Side-chain requirements for an antibody against a Mesorhizobium DUF995 domain-containing protein

This site on the DUF995 domain-containing protein from Mesorhizobium poses a problem of mixed chemistry. Aliphatic and aromatic side chains lie among charged and polar groups, so an antibody must cover nonpolar surface while compensating those groups for the water they lose. All structures and outcomes described here are computed, and none has been tested by experiment.

Target sequence: MAVFLLASTAPSHAESYSNLQGKGYETGKLSRGASGSLGWFVSNGEKKYFCRMRVGVAYVGNTGMVAFTSSGRQIPADRKVYENYTGGPDPSIPQLSDLKAGKPNARDVGSCGPAK

Starting antibody Fv: VH: QVQLVESGGGVVRPGRSLRLSCAASGFDLSLYNMNWVRQAPGKGLEWVAYINDEGDEKYYRDSVKGRFTISRDDSKNTLYLQMNSLRTEDTAVYYCARDNVIVGKGGEFIYIIYVWGLGTTVTVSS VL: DIVMTQSPLSLSVTPGEPASISCRSSQSLLYSDRDNLLDWYLQKPGHSPQLLIYLVPYRLSGVPDRFSGSGSGTEYTLKISRVEAEDVGVYYCMQSLQYPYTFGQGTKLEIK

Predicted starting complex, target first:
């Protein structure tokens, strides 16, 4: 009897960041992956992933803000001007210090792919 | 405190050259696109030149193209305007001006001219 | 080049009365179907220009709420609901949609 391919939910060869955290993987400091994009190495000591950053803007302390280019270069932005334009403080915007320290929220993290 | 201070203005004859400097303090110039804007005596504002933060994209108003060169030395936190072949119509107060970035509603970068220098006066007369 | 046309070029206002300044562009200043790249500046006598309104209608922090910007596309208005002595100076609209950036001719506001 021939067995044909069944459509399945393809497991991403990119893992979700939340899933990796749930499996006890630890997030390293902000760095650049093989492609040059910003993100985090996420590892359990045996397997290692690179999880891309998905952040357009970040707060800097109480008064500052940076915007990220597509290449991950930081451009200072006026926080008051931005918040006036967007309608006020946005608690979903991460702190740059948290991103750098390997403490992003799940929303700040994009796809995770295998890394060596 | 964020500040821009221009210098290098003066009185010169037509055909001569001047180099304006704009000293930035309170921020890292290397992170910002910069402009020169001028104002002739009793007249309105006129945009002159632009340079991006990386220094590889420059724009000029037509009346100065080929005569003026905008440049930056980020190690000195200083913007420059080299003005060659000066004409009487170049007589003006020259301001340097810094863009601020806004992330637009679609995620694009929008630039607004937000910080202005004090101005330096250039007079071109015979 | 985008031509910016202001009206009136001079305005004399009794303190406490409103003022209105019109700015018209030779082409639409709408960017990405979302943002009008039209800014308003005030140059007080003897001073550098200062930003009041950016990407109409957004007012810069610290600018009094008696200043408001409106309009879209090719027609824009700056309004001052109650003119004060400190509002004296020359008002400029500017487009930043494309190079060269261009200003209106300026509107001189004076107190009667």
């Amino acid at each position: 009897m021939a067995v044909f391919l069944l459509a399945s939910t393809a497991p991403s060869h990119a893992e979700s960041y939340s899933n990796l955290q749930g499996k006890g993987y630890e997030t390293g400091k902000l760095s650049r992956g093989a492609s040059g994009s910003l993100g985090w190495f996420v590892s359990n000591g045996e397997k290692k992933y690179f999880c891309r950053m998905r952040v357009g803007v970040a707060y800097v302390g109480n008064t500052g803000m940076v915007a990220f280019t597509s290449s991950g270069r930081q451009i200072p932005a006026d926080r008051k001007v931005y918040e006036n334009y967007t309608g006020g403080p946005d608690p979903s915007i991460p702190q740059l210090s948290d991103l750098k320290a390997g403490k992003p929220n799940a929303r700040d993290v994009g796809s995770c792919g295998p890394a060596k | 405190q964020v500040q821009l201070v221009e210098s290098g203005g003066g009185v010169v004859r037509p055909g001569r050259s001047l180099r304006l400097s704009c000293a930035a303090s309170g921020f890292d110039l290397s992170l910002y696109n910069m402009n020169w804007v001028r104002q002739a005596p009793g007249k309105g504002l006129e945009w002159v030149a632009y340079i991006n933060d990386e220094g590889d994209e420059k724009y000029y108003r037509d009346s100065v193209k080929g005569r003026f060169t905008i440049s930056r030395d980020d190690s000195k936190n200083t913007l420059y305007l080299q003005m060659n072949s000066l004409r009487t119509e170049d007589t003006a107060v020259y301001y340097c001006a810094r863009d601020n970035v806004i992330v637009g509603k679609g995620g694009e970068f929008i630039y607004i001219i937000y910080v202005w220098g004090l101005g330096t006066t250039v007079t071109v007369s015979s | 080049d985008i031509v910016m046309t202001q009206s009136p070029l001079s305005l004399s206002v009794t303190p406490g009365e409103p003022a209105s300044i019109s700015c018209r562009s030779s082409q639409s200043l709408l960017y990405s179907d979302r943002d009008n790249l039209l800014d308003w500046y005030l140059q007080k006598p003897g001073h550098s220009p200062q930003l009041l309104i950016y990407l109409v209608p957004y007012r810069l922090s610290g600018v009094p709420d008696r200043f408001s910007g409106s309009g879209s596309g090719t027609e824009y208005t700056l309004k001052i609901s109650r003119v004060e002595a400190e509002d004296v100076g020359v008002y400029y609209c500017m487009q930043s949609l494309q190079y060269p950036y261009t200003f209106g001719q300026g509107t001189k506001l004076e107190i009667k």

Numbering runs sequentially along each chain. Antibody residues are marked VH or VL, and unmarked residues belong to the target.

In the starting model, CDR-H3 spans the target's strands and the helix bearing Val81, Asn84 and Tyr85. VL also meets this helix, while CDR-H1 rests on Pro76 and CDR-H2 pairs with Arg73.

Round 1. VH Glu54Gln comes out far ahead of the starting design in the prediction and is carried forward. In CDR-H2, the glutamate's salt bridge to Arg73 gives way to a hydrogen bond and packing against the same arginine. Since VH Asp53 already pairs with Arg73, a second carboxylate may add more repulsion and desolvation cost than it repays.

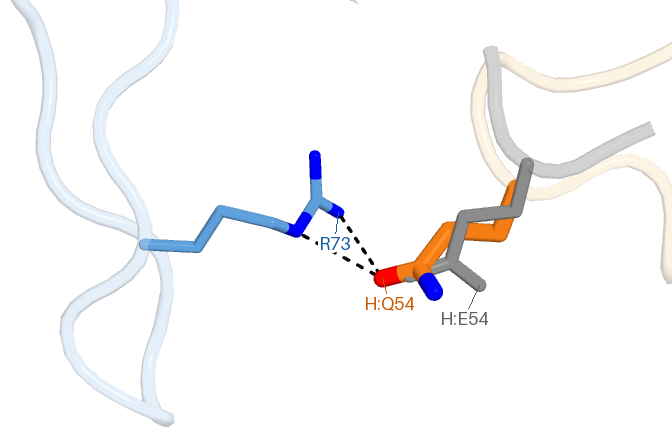
VH Glu54Gln beside Arg73, with the old side chain in gray, the new one in orange and the target in blue. Throughout, dashed lines are the polar contacts of just the one model drawn; only those that persist from model to model count as bonds in the text.

Round 2. With VH Asn100His + VH Ile112His + VL Tyr54Leu, predicted binding is far weaker than for the best design so far. The original CDR-H3 residues only graze Asp78 and Val81, respectively, whereas the framework tyrosine lies against Val81 and hydrogen-bonds to its backbone and to Asn84. Leucine cannot supply those bonds, a plausible cost, but the variant has no reliable pose in which to check this.

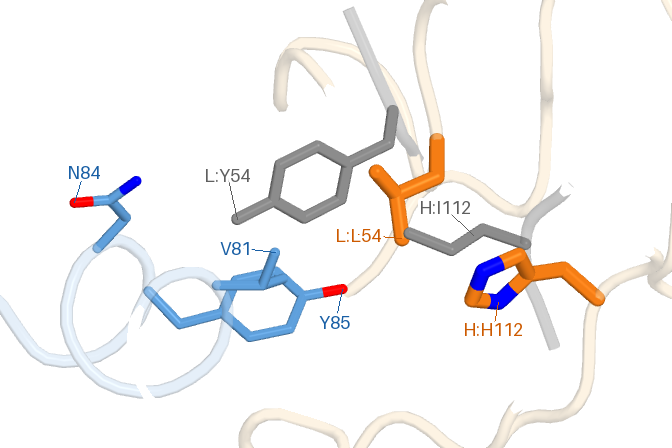
VL Tyr54Leu and VH Ile112His with Val81, Asn84 and Tyr85.

Round 3. VH Gln54Glu + VH Val101Phe + VL Tyr31Phe underperforms badly in silico. The first mutation reverses the gain at Arg73, the second puts a large ring where a CDR-H3 valine fits against Ile75 and Ala77, and the third alters a CDR-L1 residue without lasting target contact. The reversal probably contributes, but crowding by the ring is conjecture because the complex cannot be modelled with confidence.

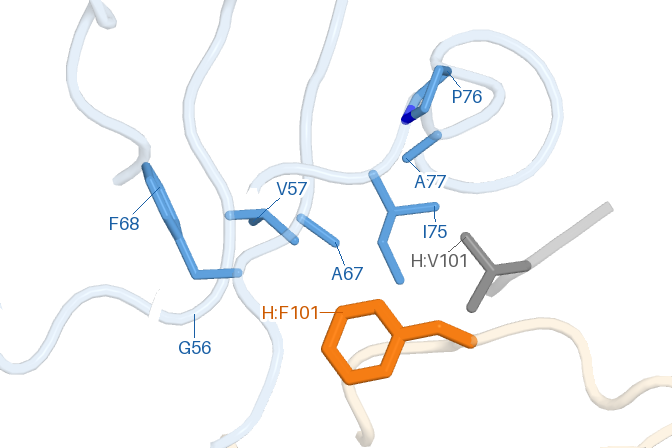
VH Val101Phe with target residues including Val57, Ile75 and Ala77.

Round 4. The predicted effect of VH Val103Leu + VL Tyr54Val is strongly negative. In CDR-H3, leucine keeps the contact with Val57, reaches Met65 and Tyr82, and bonds to Tyr85 through its backbone. The new VL valine still touches Val81 but lacks the tyrosine's hydrogen bonds. Elsewhere a backbone bond to Asp78 appears, while VH Ile102 leaves Tyr85, VH Phe109 leaves Ile75 and VL Asp35 loses its bond to Tyr85. These losses apparently outweigh the gains, though either mutation could be responsible.

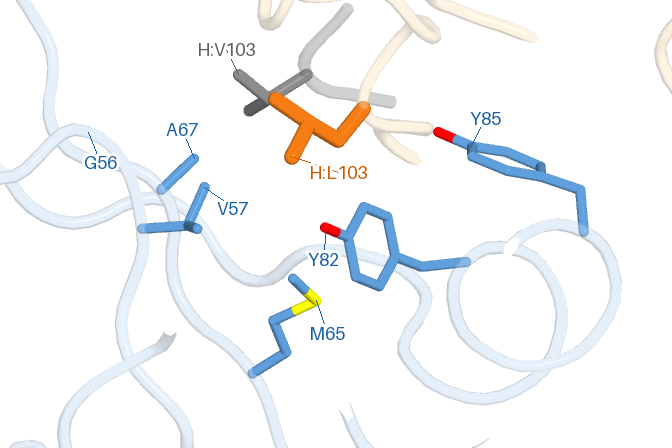
VH Val103Leu with target residues including Val57, Met65, Tyr82 and Tyr85.

Round 5. VH Phe109Leu + VL Asp35Ser + VL Tyr58Phe falls far behind in the prediction. Before mutation, the CDR-H3 phenylalanine covers the strand residues Ala67, Phe68, Thr69 and Ile75, while both VL residues rest on Tyr85, the aspartate also hydrogen-bonding to it. Smaller side chains may leave these surfaces poorly covered, although the variant's placement is too uncertain to tell.

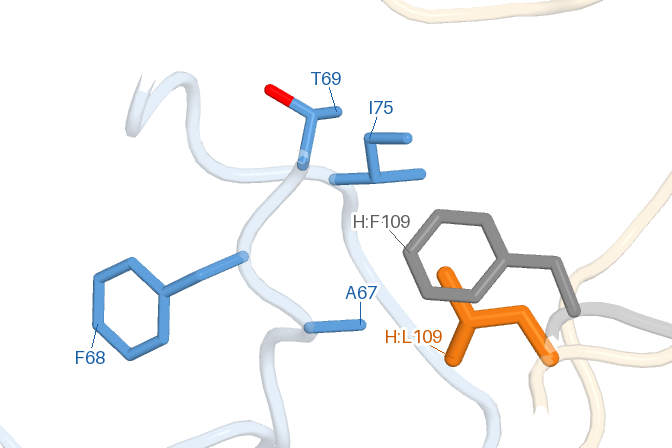
VH Phe109Leu with Ala67, Phe68, Thr69 and Ile75.

Round 6. VL Asp35Leu + VL Ser61Asp gives much weaker predicted binding. Leucine in CDR-L1 keeps the packing against Tyr85 but forfeits the hydrogen bond, and aspartate in CDR-L2 turns a glancing contact with Lys80 into a salt bridge. The antibody shifts, gaining CDR-H3 contacts with Asp78 and Tyr82 but losing packing on Pro76 and Arg73. The new ion pair seems not to compensate for the disruption.

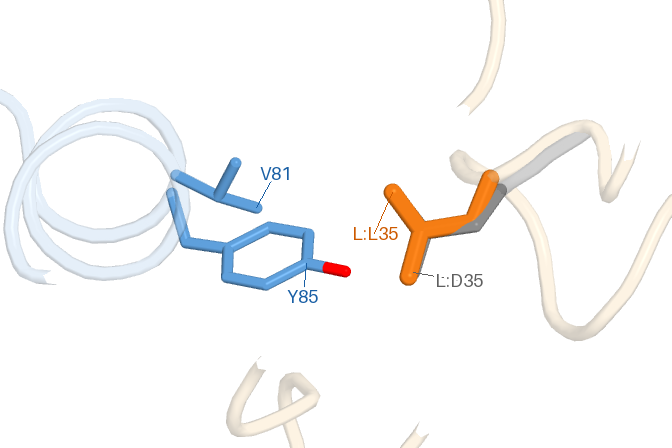
VL Asp35Leu with Val81 and Tyr85, the earlier antibody superposed on the new pose.

Round 7. In silico, VH Leu31Phe + VH Lys105Arg + VL Tyr58Asn underperforms by a wide margin. The original CDR-H1 leucine sits on Pro76, the CDR-H3 lysine only brushes Tyr85, and the CDR-L2 tyrosine packs against Tyr85. Extra bulk at the proline or loss of the aromatic ring could be costly, but no dependable pose emerges to distinguish them.

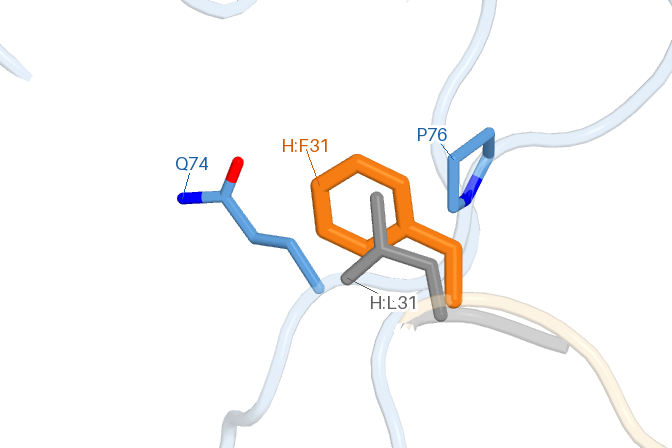
VH Leu31Phe with Gln74 and Pro76, the variant superposed on the earlier pose.

Round 8. VH Glu108Asp + VL Ser32Asn + VL Tyr101Arg outperforms the best design so far in silico, and all three mutations are kept. They lie in CDR-H3, CDR-L1 and CDR-L3, respectively, and none of these positions touches the target consistently before or after. The contacts do not explain the gain.

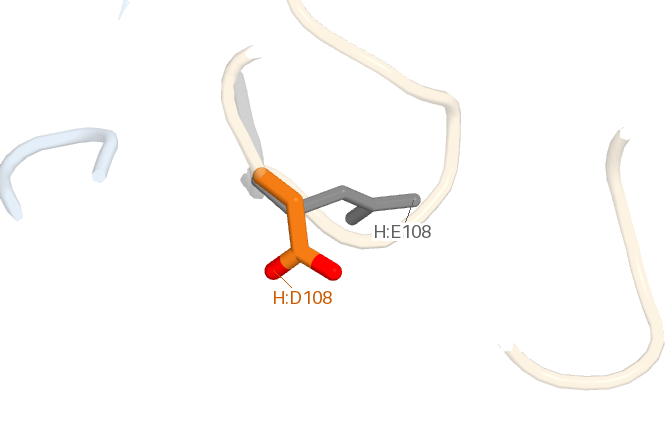
VH Glu108Asp, with no target residue near enough to draw.

Round 9. For VH Tyr114Leu + VL Tyr31Phe the predicted effect is positive, and both are carried forward. The CDR-H3 tyrosine only skims Asp78 and Val81, whereas leucine settles against Asp78, and VH Asn100 gains a hydrogen bond to that residue's backbone. VL position 31 still makes no persistent contact. A closer fit to the Asp78 loop is a reasonable explanation, although the two mutations are not tested separately.

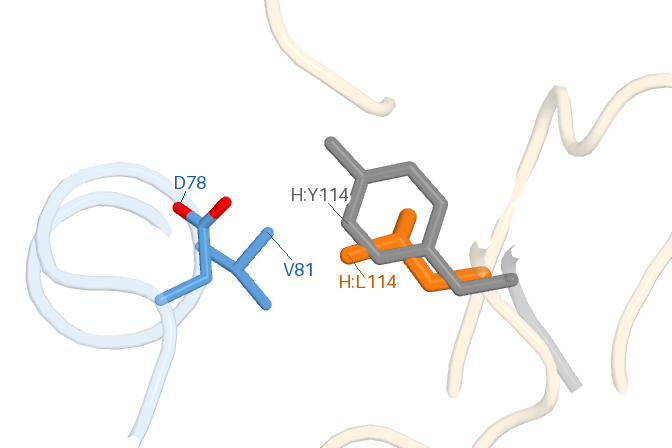
VH Tyr114Leu with Asp78 and Val81.

Round 10. VH Tyr32Leu + VH Gln54Glu + VH Asn100His comes out far behind the best design so far in the prediction. The mutations replace a CDR-H1 ring on Pro76, the amide favored at Arg73, and the asparagine now bonded to the Asp78 backbone. Round 1 makes the glutamate a suspect, but the new contacts cannot be assigned reliably.

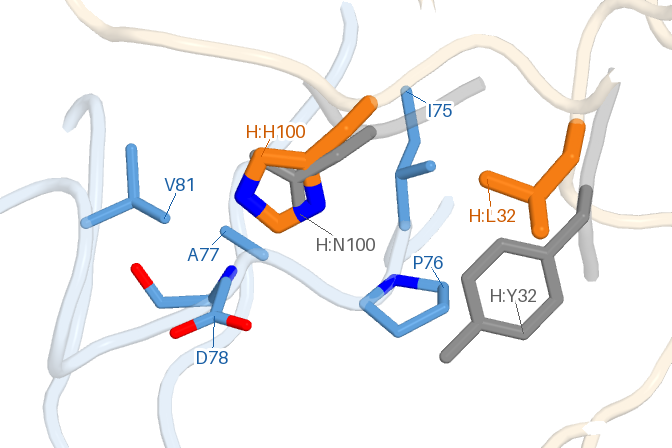
VH Asn100His and VH Tyr32Leu with target residues including Pro76 and Asp78.

Round 11. Predicted binding is much weaker with VH Asp53Tyr + VH Phe109Glu. Tyrosine lies against Arg73 but cannot replace the aspartate's salt bridge, and glutamate reaches only Thr69 of the patch that phenylalanine covers. VH Gln54 also loses Arg73, and VH Asn100 its bond to the Asp78 backbone. Removing a paired charge and placing another on largely nonpolar surface may both be costly.

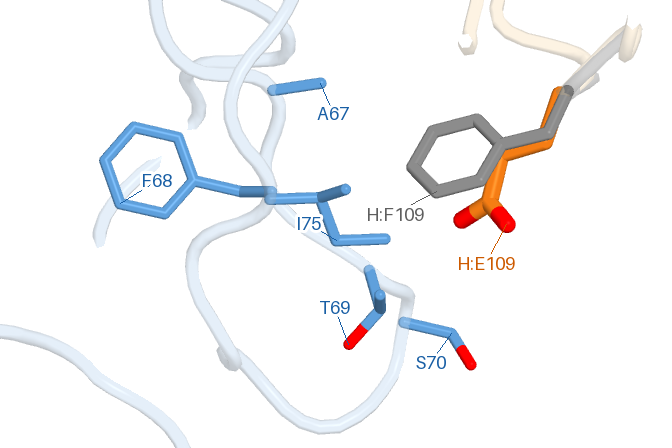
VH Phe109Glu with Ala67, Phe68, Thr69, Ser70 and Ile75.

Round 12. VH Tyr32Val + VL Tyr54Leu has a large negative predicted effect. Smaller aliphatic groups replace the ring on Pro76 and the tyrosine bonded to Val81 and Asn84, and the binding mode becomes uncertain. This is the third variant lacking VL Tyr54 to fare poorly, which suggests that its ring and hydroxyl matter, although other mutations accompany it each time.

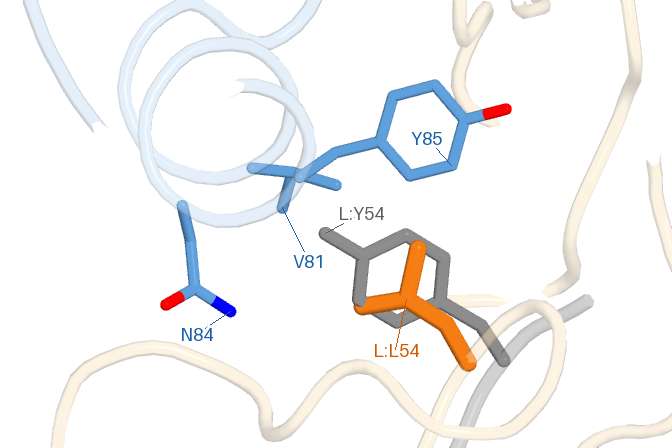
VL Tyr54Leu with Val81, Asn84 and Tyr85.

Round 13. VH Ile102Thr underperforms sharply in silico. The CDR-H3 isoleucine bridges Val81 and Tyr85, one helical turn apart, whereas the shorter, polar threonine reaches only Val81. Contacts around Asp78 rearrange and VH Val103 gains Tyr82, but VH Leu114 loses its packing and the VH Lys105 backbone its bond to Tyr85. As a single mutation, this result argues directly that the helix face prefers the larger nonpolar side chain.

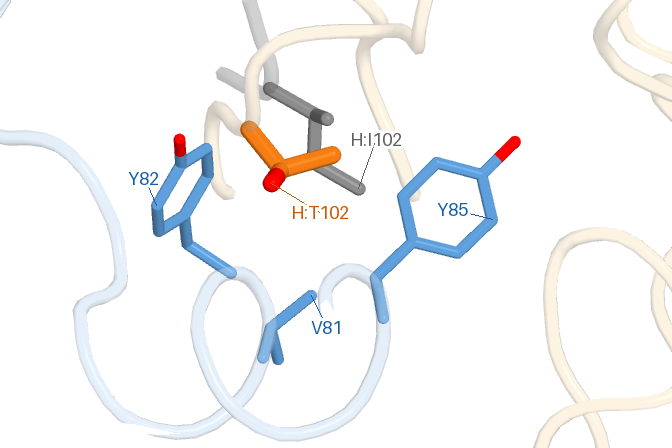
VH Ile102Thr with Val81, Tyr82 and Tyr85.

Round 14. VL Tyr99Phe comes out about level in the prediction and is not retained. Neither ring at this CDR-L3 position has a stable contact with the target. VH Phe109 loses touch with Phe68, apparently at little cost.

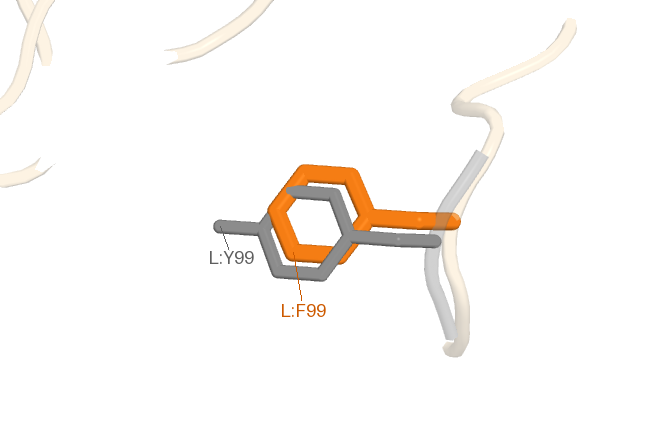
VL Tyr99Phe, with no target residue near enough to draw.

The best design overall is that of round 9, carrying VH Glu54Gln + VH Glu108Asp + VH Tyr114Leu + VL Tyr31Phe + VL Ser32Asn + VL Tyr101Arg. It comes out far ahead of the start in the prediction, with a confidently modelled interface.

Final sequence: VH: QVQLVESGGGVVRPGRSLRLSCAASGFDLSLYNMNWVRQAPGKGLEWVAYINDQGDEKYYRDSVKGRFTISRDDSKNTLYLQMNSLRTEDTAVYYCARDNVIVGKGGDFIYIILVWGLGTTVTVSS VL: DIVMTQSPLSLSVTPGEPASISCRSSQSLLFNDRDNLLDWYLQKPGHSPQLLIYLVPYRLSGVPDRFSGSGSGTEYTLKISRVEAEDVGVYYCMQSLQYPRTFGQGTKLEIK

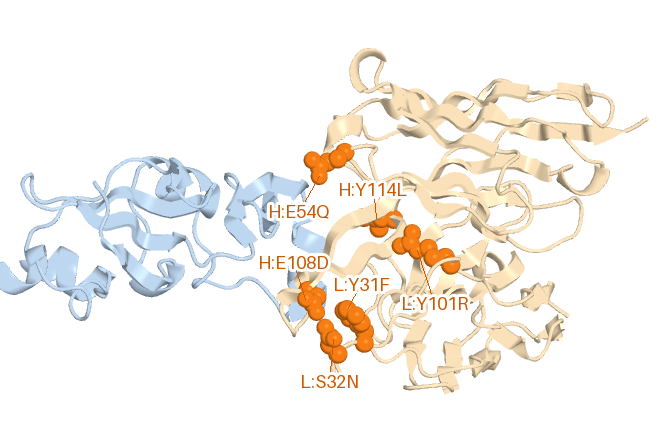
The final complex, with the target in pale blue, the antibody in pale orange and side chains that differ from the start as orange spheres.

At Arg73, the predictions favor one carboxylate, VH Asp53, beside a neutral amide, VH Gln54. On Val81 and Tyr85 they favor the nonpolar reach of VH Ile102. Single mutations support the choices at VH positions 54 and 102, while the other preferences are inferred from combined mutations and modelled contacts.

The strands appear to want hydrophobic cover from aromatic VH Phe109 and compact VH Val101 and VH Val103, with VH Leu31 and VH Tyr32 on Pro76. The helix suits side chains that both pack and hydrogen-bond, VL Tyr54 and VL Asp35, supported by the ring of VL Tyr58. The Asp78 loop accommodates VH Leu114 and the amide of VH Asn100. The predictions discourage a second acid at Arg73, polar or charged replacements on the nonpolar patches, and trading hydrogen bonds to the helix for new contacts elsewhere.